Nanobody design against a bacterial transcriptional regulator

Target, a bacterial transcriptional regulator or one domain of it: MDAVLIAKERTSLSEDAFYEIVVWQVPSPVPGSGHRFKYRLALVVRGECVLRYDNERGKGDHRHIGEREEPFAFTTLEALLTAFERDMERMLA

Starting nanobody, numbered sequentially along the chain: QVQLVESGGGLVQAGGSLRLSCAASGITFPLYSMAWYRQDPGKQRALVARIFLSGFTNYDDSVKGRFTISRDNAKNTVHLQMNSLKPEDTAVYYCNAVVVEVFEEYWGQGTQVTVSS

This is the structural model for those sequences.
């Protein structure tokens, strides 16, 4: 069973802000996460990644808000996307 | 399978209002986002407004303050309230939806909006 690309999206929010979403469904649980979604969600403002959710580097599910890094409790893909969207709204306010 | 049906387009005088509606049917997964795009002759479709599952909205700068996107998740319906319309808002408006799980993108057939001076 091969990895399946679930989402790959890049959308401009303004002249100097965009977000990118990449999600894979993988055949084995992602190291450190215990589930089968491998993802990278990023908000870039003025060329800098100011918000990131990812689990690709063996650290489990986590998020970066500016320079802070903290664990993120994954439940569903819908909950992940909602959390990312809420954080984007806060970062762009 | 998934079908998007737009309604609410038409002819209106400048300064007037229209409310576009789009109903999605055949949905088996939650909708991640719903959006309205416009297409001018000879150009690619351009985003007008998008609303995400969380309620977060994004608008093109040219319509901020005049257009409001909203969605009814129970009915899988999205609306675009278009106020203070200008002749440059004339275009075919398309409903767009993306579903969770597979992130497949779906489009309606389009509805014409014409704003006269």

All structures and changes in binding described here are computational predictions, not measurements.

Round 1. P30I with F103D is predicted to reduce affinity. In the parent sequence, binder Pro30 in CDR1 rests against target Glu78, and Phe103 in CDR3 against target Ala7 and Leu81. The variant cannot be placed reliably on the target. A carboxylate probably suits that nonpolar patch poorly, although either edit could be responsible.

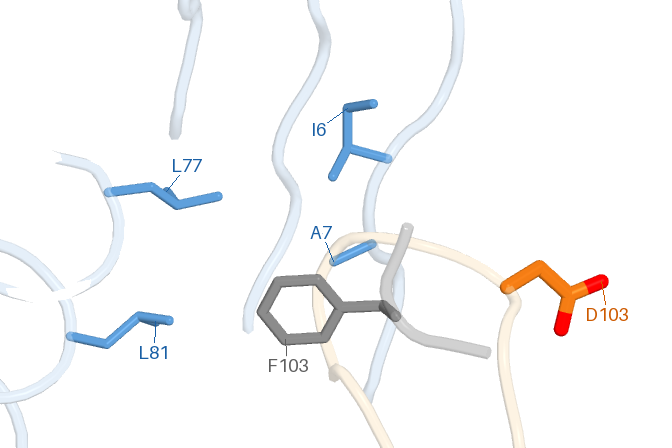
F103D overlaid on the parent pose near target Ala7 and Leu81, with the old side chain gray, the new one orange and target residues blue. Here and below, any dashes link polar atoms that lie close in one sampled model; the discussion ignores those that don't recur across predictions.

Round 2. S54L with N58S is predicted to destabilize the complex. In CDR2, binder Ser54 sits against target helix residues Thr82 and Glu85, hydrogen bonding to Glu85 through both backbone and side chain, while binder Asn58 touches target Leu13. The new contacts are uncertain, but leucine is bulkier than serine and cannot replace its hydroxyl bond.

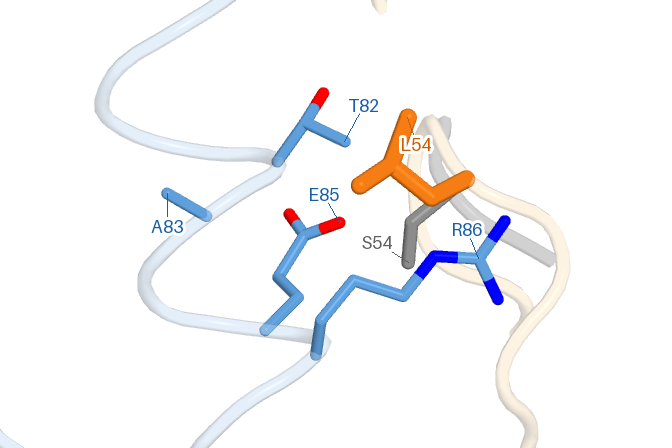
S54L overlaid on the parent pose near target Thr82 and Glu85.

Round 3. The variant carrying Y32G, F52M and L53E is predicted to bind more weakly. Binder Tyr32 originally meets target Leu81, Phe52 meets target Tyr19 and Glu85, and Leu53 meets target Glu78. No dependable pose emerges. Glycine removes packing surface and the new glutamate may be repelled by target Glu78, but these effects cannot be separated.

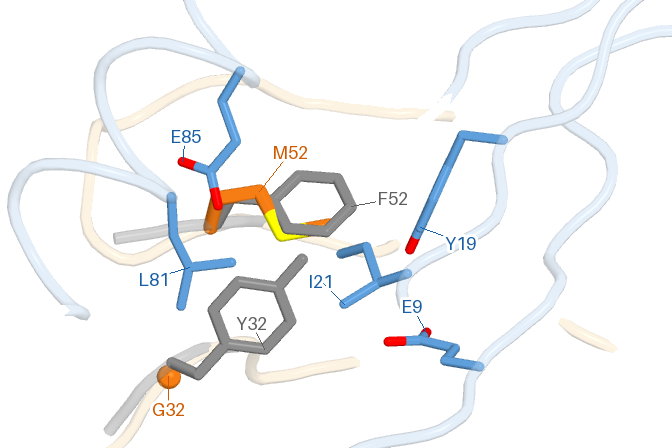
F52M and Y32G overlaid on the parent pose near target Tyr19, Leu81 and Glu85.

Round 4. V100Q with F103I is expected to reduce affinity. Binder Val100 only grazes target Leu77, close to where binder Phe103 covers target Ala7 and Leu81. The variant's placement is unresolved; a polar amide and the loss of an aromatic ring may both work against this hydrophobic surface.

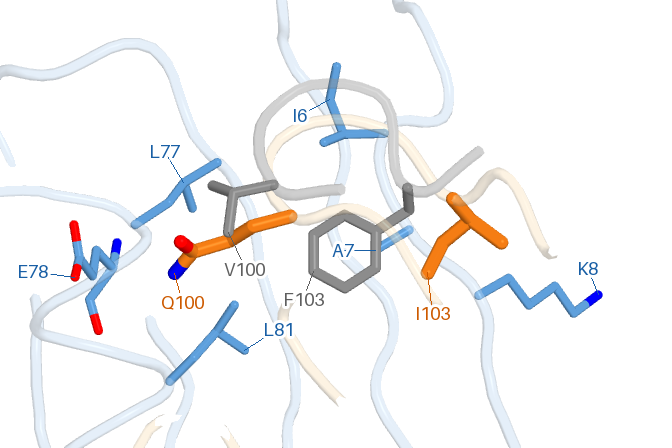
F103I and V100Q near target Ala7, Leu77 and Leu81.

Round 5. Together, F52Q and S54D are predicted to destabilize the complex. Binder Phe52 and Ser54 both contact target Glu85, with Phe52 also reaching target Tyr19. Their replacements have no trustworthy contacts to inspect. Aspartate plausibly puts a repelling charge where serine donates a hydrogen bond, and glutamine gives up nonpolar packing.

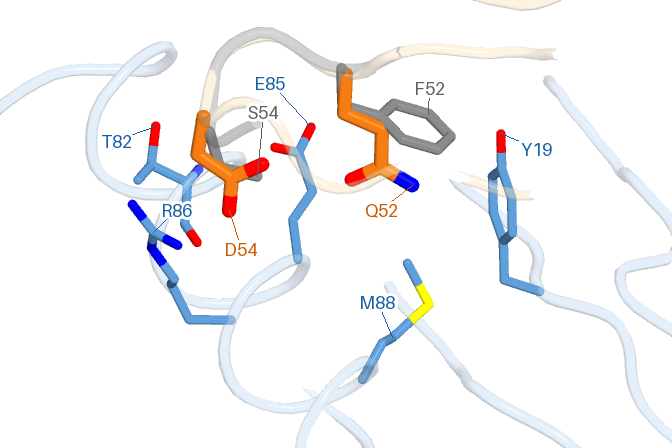
S54D and F52Q overlaid on the parent pose near target Tyr19, Thr82 and Glu85.

Round 6. With R50Y, S54G and F56I, the nanobody is predicted to bind more weakly. Binder Arg50 lightly brushes target Glu9, Thr11 and Tyr19, while Phe56 lies against target Met88 and Glu89. The new geometry is unclear. Losing both the Phe56 ring and the Ser54 hydroxyl could loosen the binder's hold on the target helix.

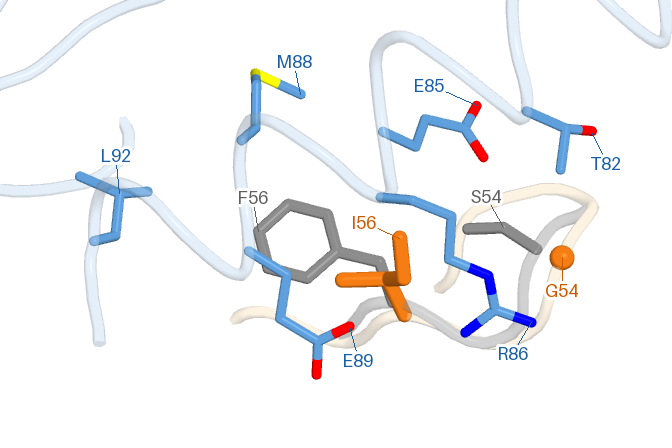
F56I and S54G overlaid on the parent pose near target Glu85, Met88 and Glu89.

Round 7. F56G is expected to reduce affinity. Glycine has no side chain to cover target Met88 and Glu89, and the variant finds no convincing pose. This single edit suggests that the binder's ring supplies useful packing, though added backbone flexibility may also matter.

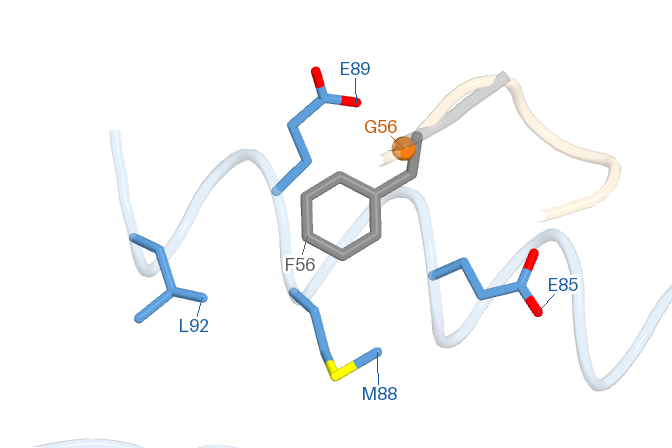
F56G near target Met88, Glu89 and Leu92.

Round 8. Y32M with S33Y is expected to enhance affinity. Binder Met32 keeps the contact with target Leu81 and adds target Tyr19. Binder Ser33 has no consistent partner, whereas Tyr33 hydrogen bonds to Glu9 on a target strand. Methionine's flexibility and tyrosine's longer reach may both help CDR1 engage the sheet. Both edits enter the parent sequence.

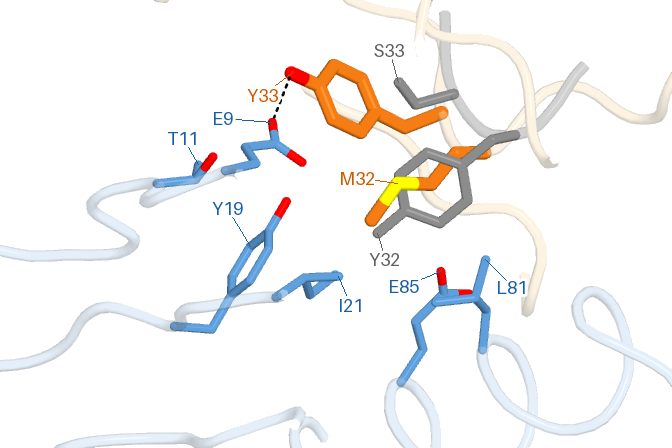
Y32M and S33Y near target Glu9, Tyr19 and Leu81.

Round 9. F52Y with F103L is predicted to destabilize the complex severely. In the updated parent sequence, binder Phe52 contacts target Leu13, Tyr19 and Glu85, and Phe103 contacts target Ile6 and Ala7. The variant has no reliable placement. An added hydroxyl may be hard to accommodate at 52, and leucine may cover the strand less well than a flat ring.

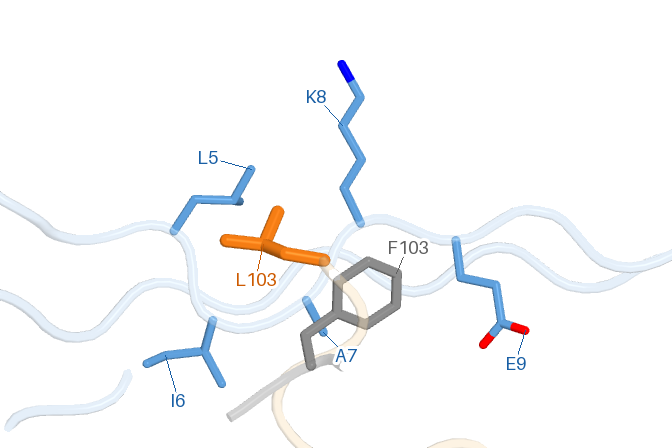
F103L overlaid on the parent pose near target Ile6 and Ala7.

Round 10. The S54F variant is predicted to bind much more weakly. Its contacts cannot be assigned, but the edit removes the binder hydroxyl that bonds to target Glu85 and likely crowds the helix around target Thr82. With no accompanying edit, the loss traces to position 54.

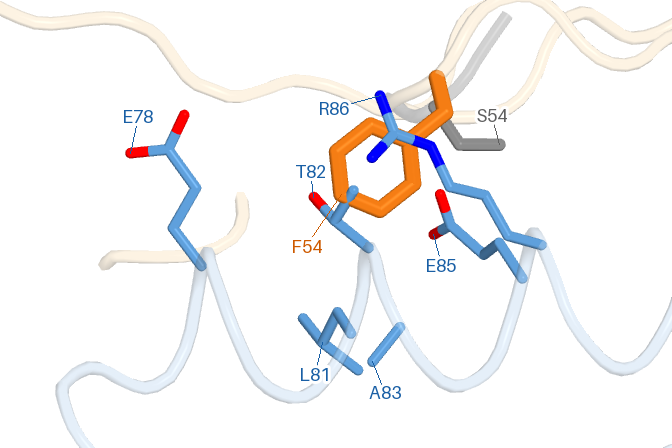
S54F overlaid on the parent pose near target Thr82 and Glu85.

Round 11. Y33T with S54G is expected to reduce affinity sharply. The parent's Tyr33 and Ser54 hydrogen bond to target Glu9 and Glu85, respectively. No clear binding mode remains. Threonine is probably too short for the first bond, and glycine lacks the hydroxyl for the second.

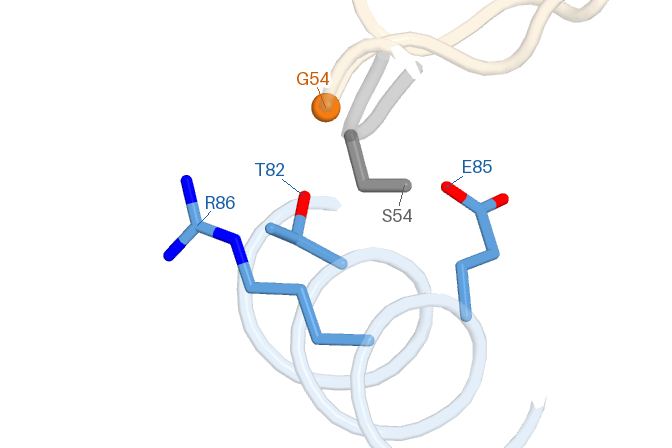
S54G overlaid on the parent pose near target Thr82 and Glu85.

Round 12. N58Y is predicted to stabilize the complex. Binder Asn58 touches target Leu13 and hydrogen bonds to its backbone; Tyr58 gives up that bond but spans target Leu13 and Leu92. The pose also shifts. Binder Leu31 takes over from Pro30 and Leu53 against target Glu78, binder Tyr33 gains packing and a hydrogen bond with target Glu85, and binder Phe103 leaves target Ile6. The benefit may come from covering the leucines, from the rearrangement, or both. Tyr58 is carried forward.

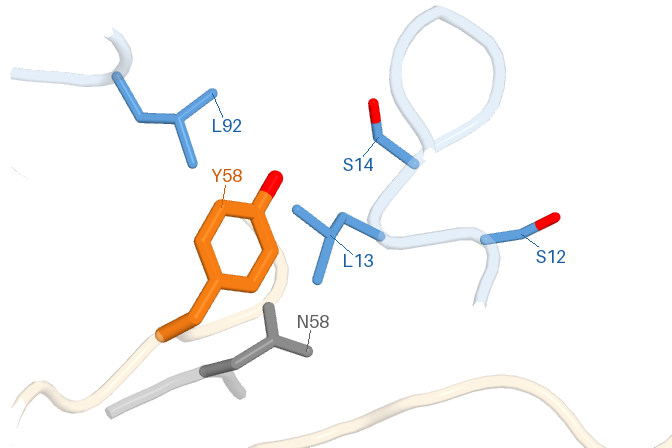
N58Y near target Leu13 and Leu92.

Round 13. With L31F and S54G, binding is predicted to be far weaker. Binder Leu31 rests on target Glu78, and Ser54 still bonds to target Glu85. The variant's orientation is uncertain. Loss of the serine hydroxyl is again a likely cause, although the larger residue at 31 may contribute.

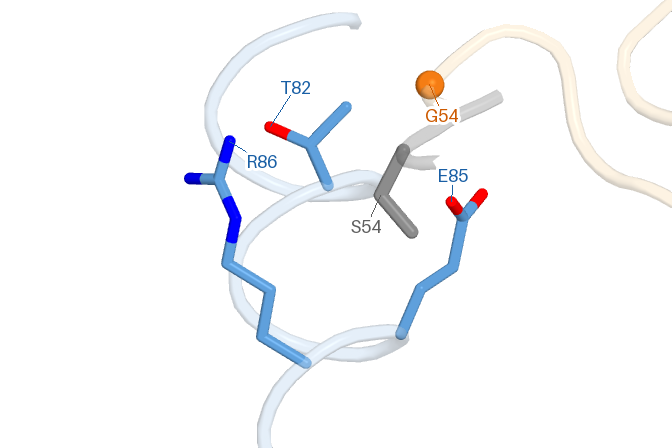
S54G overlaid on the parent pose beside target Thr82, Glu85 and Arg86.

Round 14. The variant with F52L and V100I is predicted to bind more tightly. Binder Leu52 retains target Tyr19 and Glu85 but releases Met88, while Ile100 adds target Ala7 to valine's contact with target Leu81. Binder Arg50 gains packing and a salt bridge with target Glu9, which binder Tyr33 now also lies against. Binder Tyr33 and Leu53 lose their packing with target Glu85, as does binder Leu47 with target Leu13. Fuller hydrophobic contact at 100 and the salt bridge plausibly outweigh these losses. Both edits join the parent sequence.

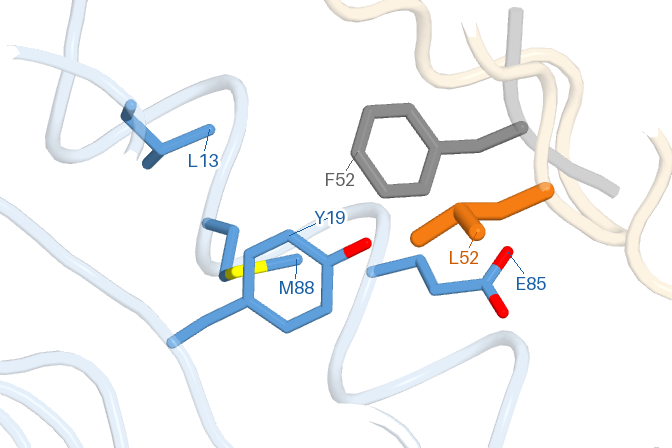
F52L near target Tyr19, Glu85 and Met88.

Round 15. F103W is expected to reduce affinity greatly. Binder Phe103 lies along target Leu5, Ile6, Ala7 and Lys8. Trp103 instead covers target Ala7, Lys8 and Glu9, and binder Arg50 loses its packing against that glutamate. The larger ring appears to sit farther along the strand, trading hydrophobic partners for a charged one.

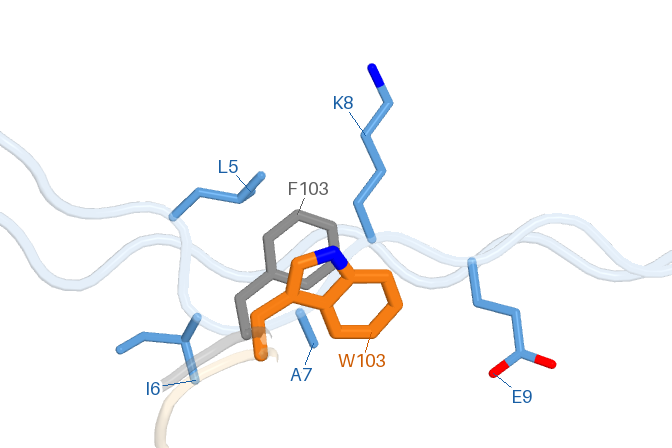
F103W beside the target strand from Leu5 to Glu9.

Round 16. L52I, S54A and V102T together are predicted to destabilize the complex markedly. Binder Leu52 meets target Tyr19 and Glu85, Ser54 bonds to target Glu85, and Val102 only skims target Ile6. The variant cannot be positioned with confidence. Alanine is small but lacks the hydroxyl, suggesting that size alone is insufficient at 54, though the other edits cloud that inference.

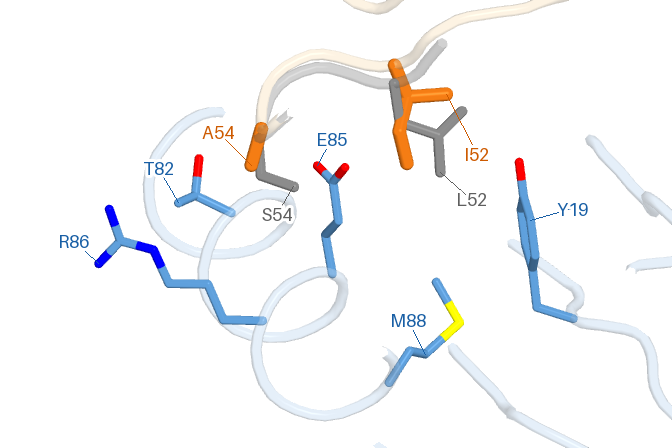
S54A and L52I near target Tyr19, Thr82 and Glu85.

Round 17. L52F with S54P is predicted to weaken binding greatly. No credible pose is available. Phenylalanine at binder position 52 contacts target Tyr19 and Glu85 in earlier parent sequences, just as leucine does, so suspicion falls mainly on proline. It has neither a hydroxyl nor a backbone NH to donate to target Glu85.

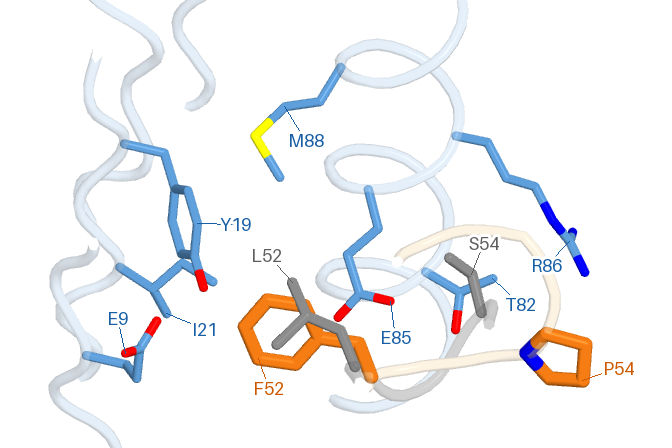
L52F and S54P overlaid on the parent pose near target Tyr19, Thr82 and Glu85.

Round 18. Y58M, V98I and F103Y together are expected to enhance affinity. Binder Met58 keeps the contacts that Tyr58 makes with target Thr11 and Leu13. Binder Ile98 reaches target Glu9, where valine has no lasting contact. Binder Tyr103 preserves the packing from target Leu5 to Lys8 and adds a backbone-to-backbone hydrogen bond with target Ile6, while binder Ile100 gains target Leu77. The new bond does not involve tyrosine's hydroxyl, so CDR3 may simply sit better against the strand. No edit can take sole credit, and all three are kept.

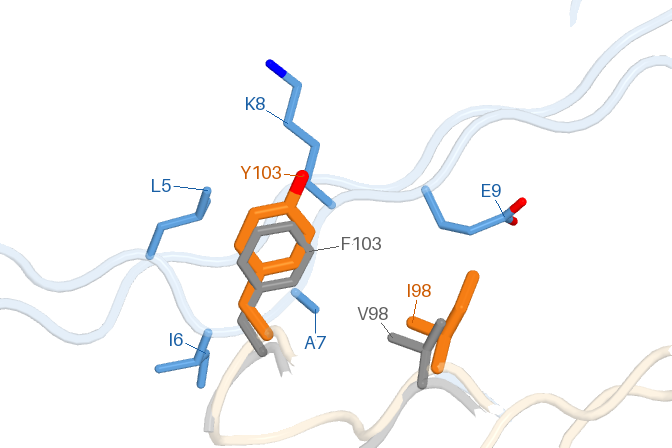
F103Y and V98I beside the target strand from Leu5 to Glu9.

The best design comes from round 18 and is predicted to bind far more tightly than the starting nanobody, with a confidently modelled interface. It differs from the start by Y32M, S33Y, F52L, N58M, V98I, V100I and F103Y.

Final sequence: QVQLVESGGGLVQAGGSLRLSCAASGITFPLMYMAWYRQDPGKQRALVARILLSGFTMYDDSVKGRFTISRDNAKNTVHLQMNSLKPEDTAVYYCNAIVIEVYEEYWGQGTQVTVSS

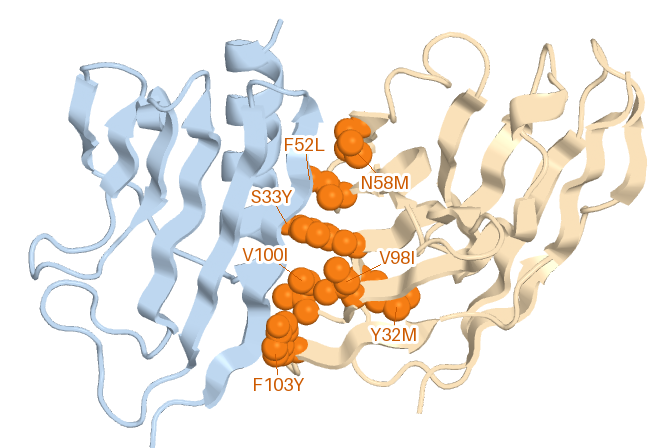
The whole final complex, with the target pale blue, the binder pale orange and side chains that differ from the start as orange spheres.

The predictions favor a binder that holds the target's helix and neighbouring strands together. On the helix, target Glu85 is the polar anchor, hydrogen bonding with binder Ser54, Tyr33 and the backbone of Leu53. Serine is the favored residue at 54: every variant replacing it is predicted to bind more weakly, although only phenylalanine is tried alone. Around this anchor, the models favor hydrophobic side chains, with binder Leu31 against target Glu78, Leu52 against target Tyr19, Leu53 against target Leu81, Phe56 across target Leu13, Met88, Glu89 and Leu92, and methionine or tyrosine at 58 over target Leu13.

On the strands, the favored arrangement surrounds target Glu9 with a salt bridge from binder Arg50 and packing from binder Tyr33 and Ile98. Binder Ile100 supplies an aliphatic link between target Ala7, Leu77 and Leu81. Tyrosine or phenylalanine suits binder position 103, and the backbones of binder Glu101 and Tyr103 pair with target Ile6.

The predictions argue most directly against phenylalanine at binder position 54, glycine at 56 and tryptophan at 103. More tentatively, because the evidence comes from combined edits, they disfavor acidic residues facing the helix glutamates, glutamine at 52 or 100, and nonaromatic residues at 103.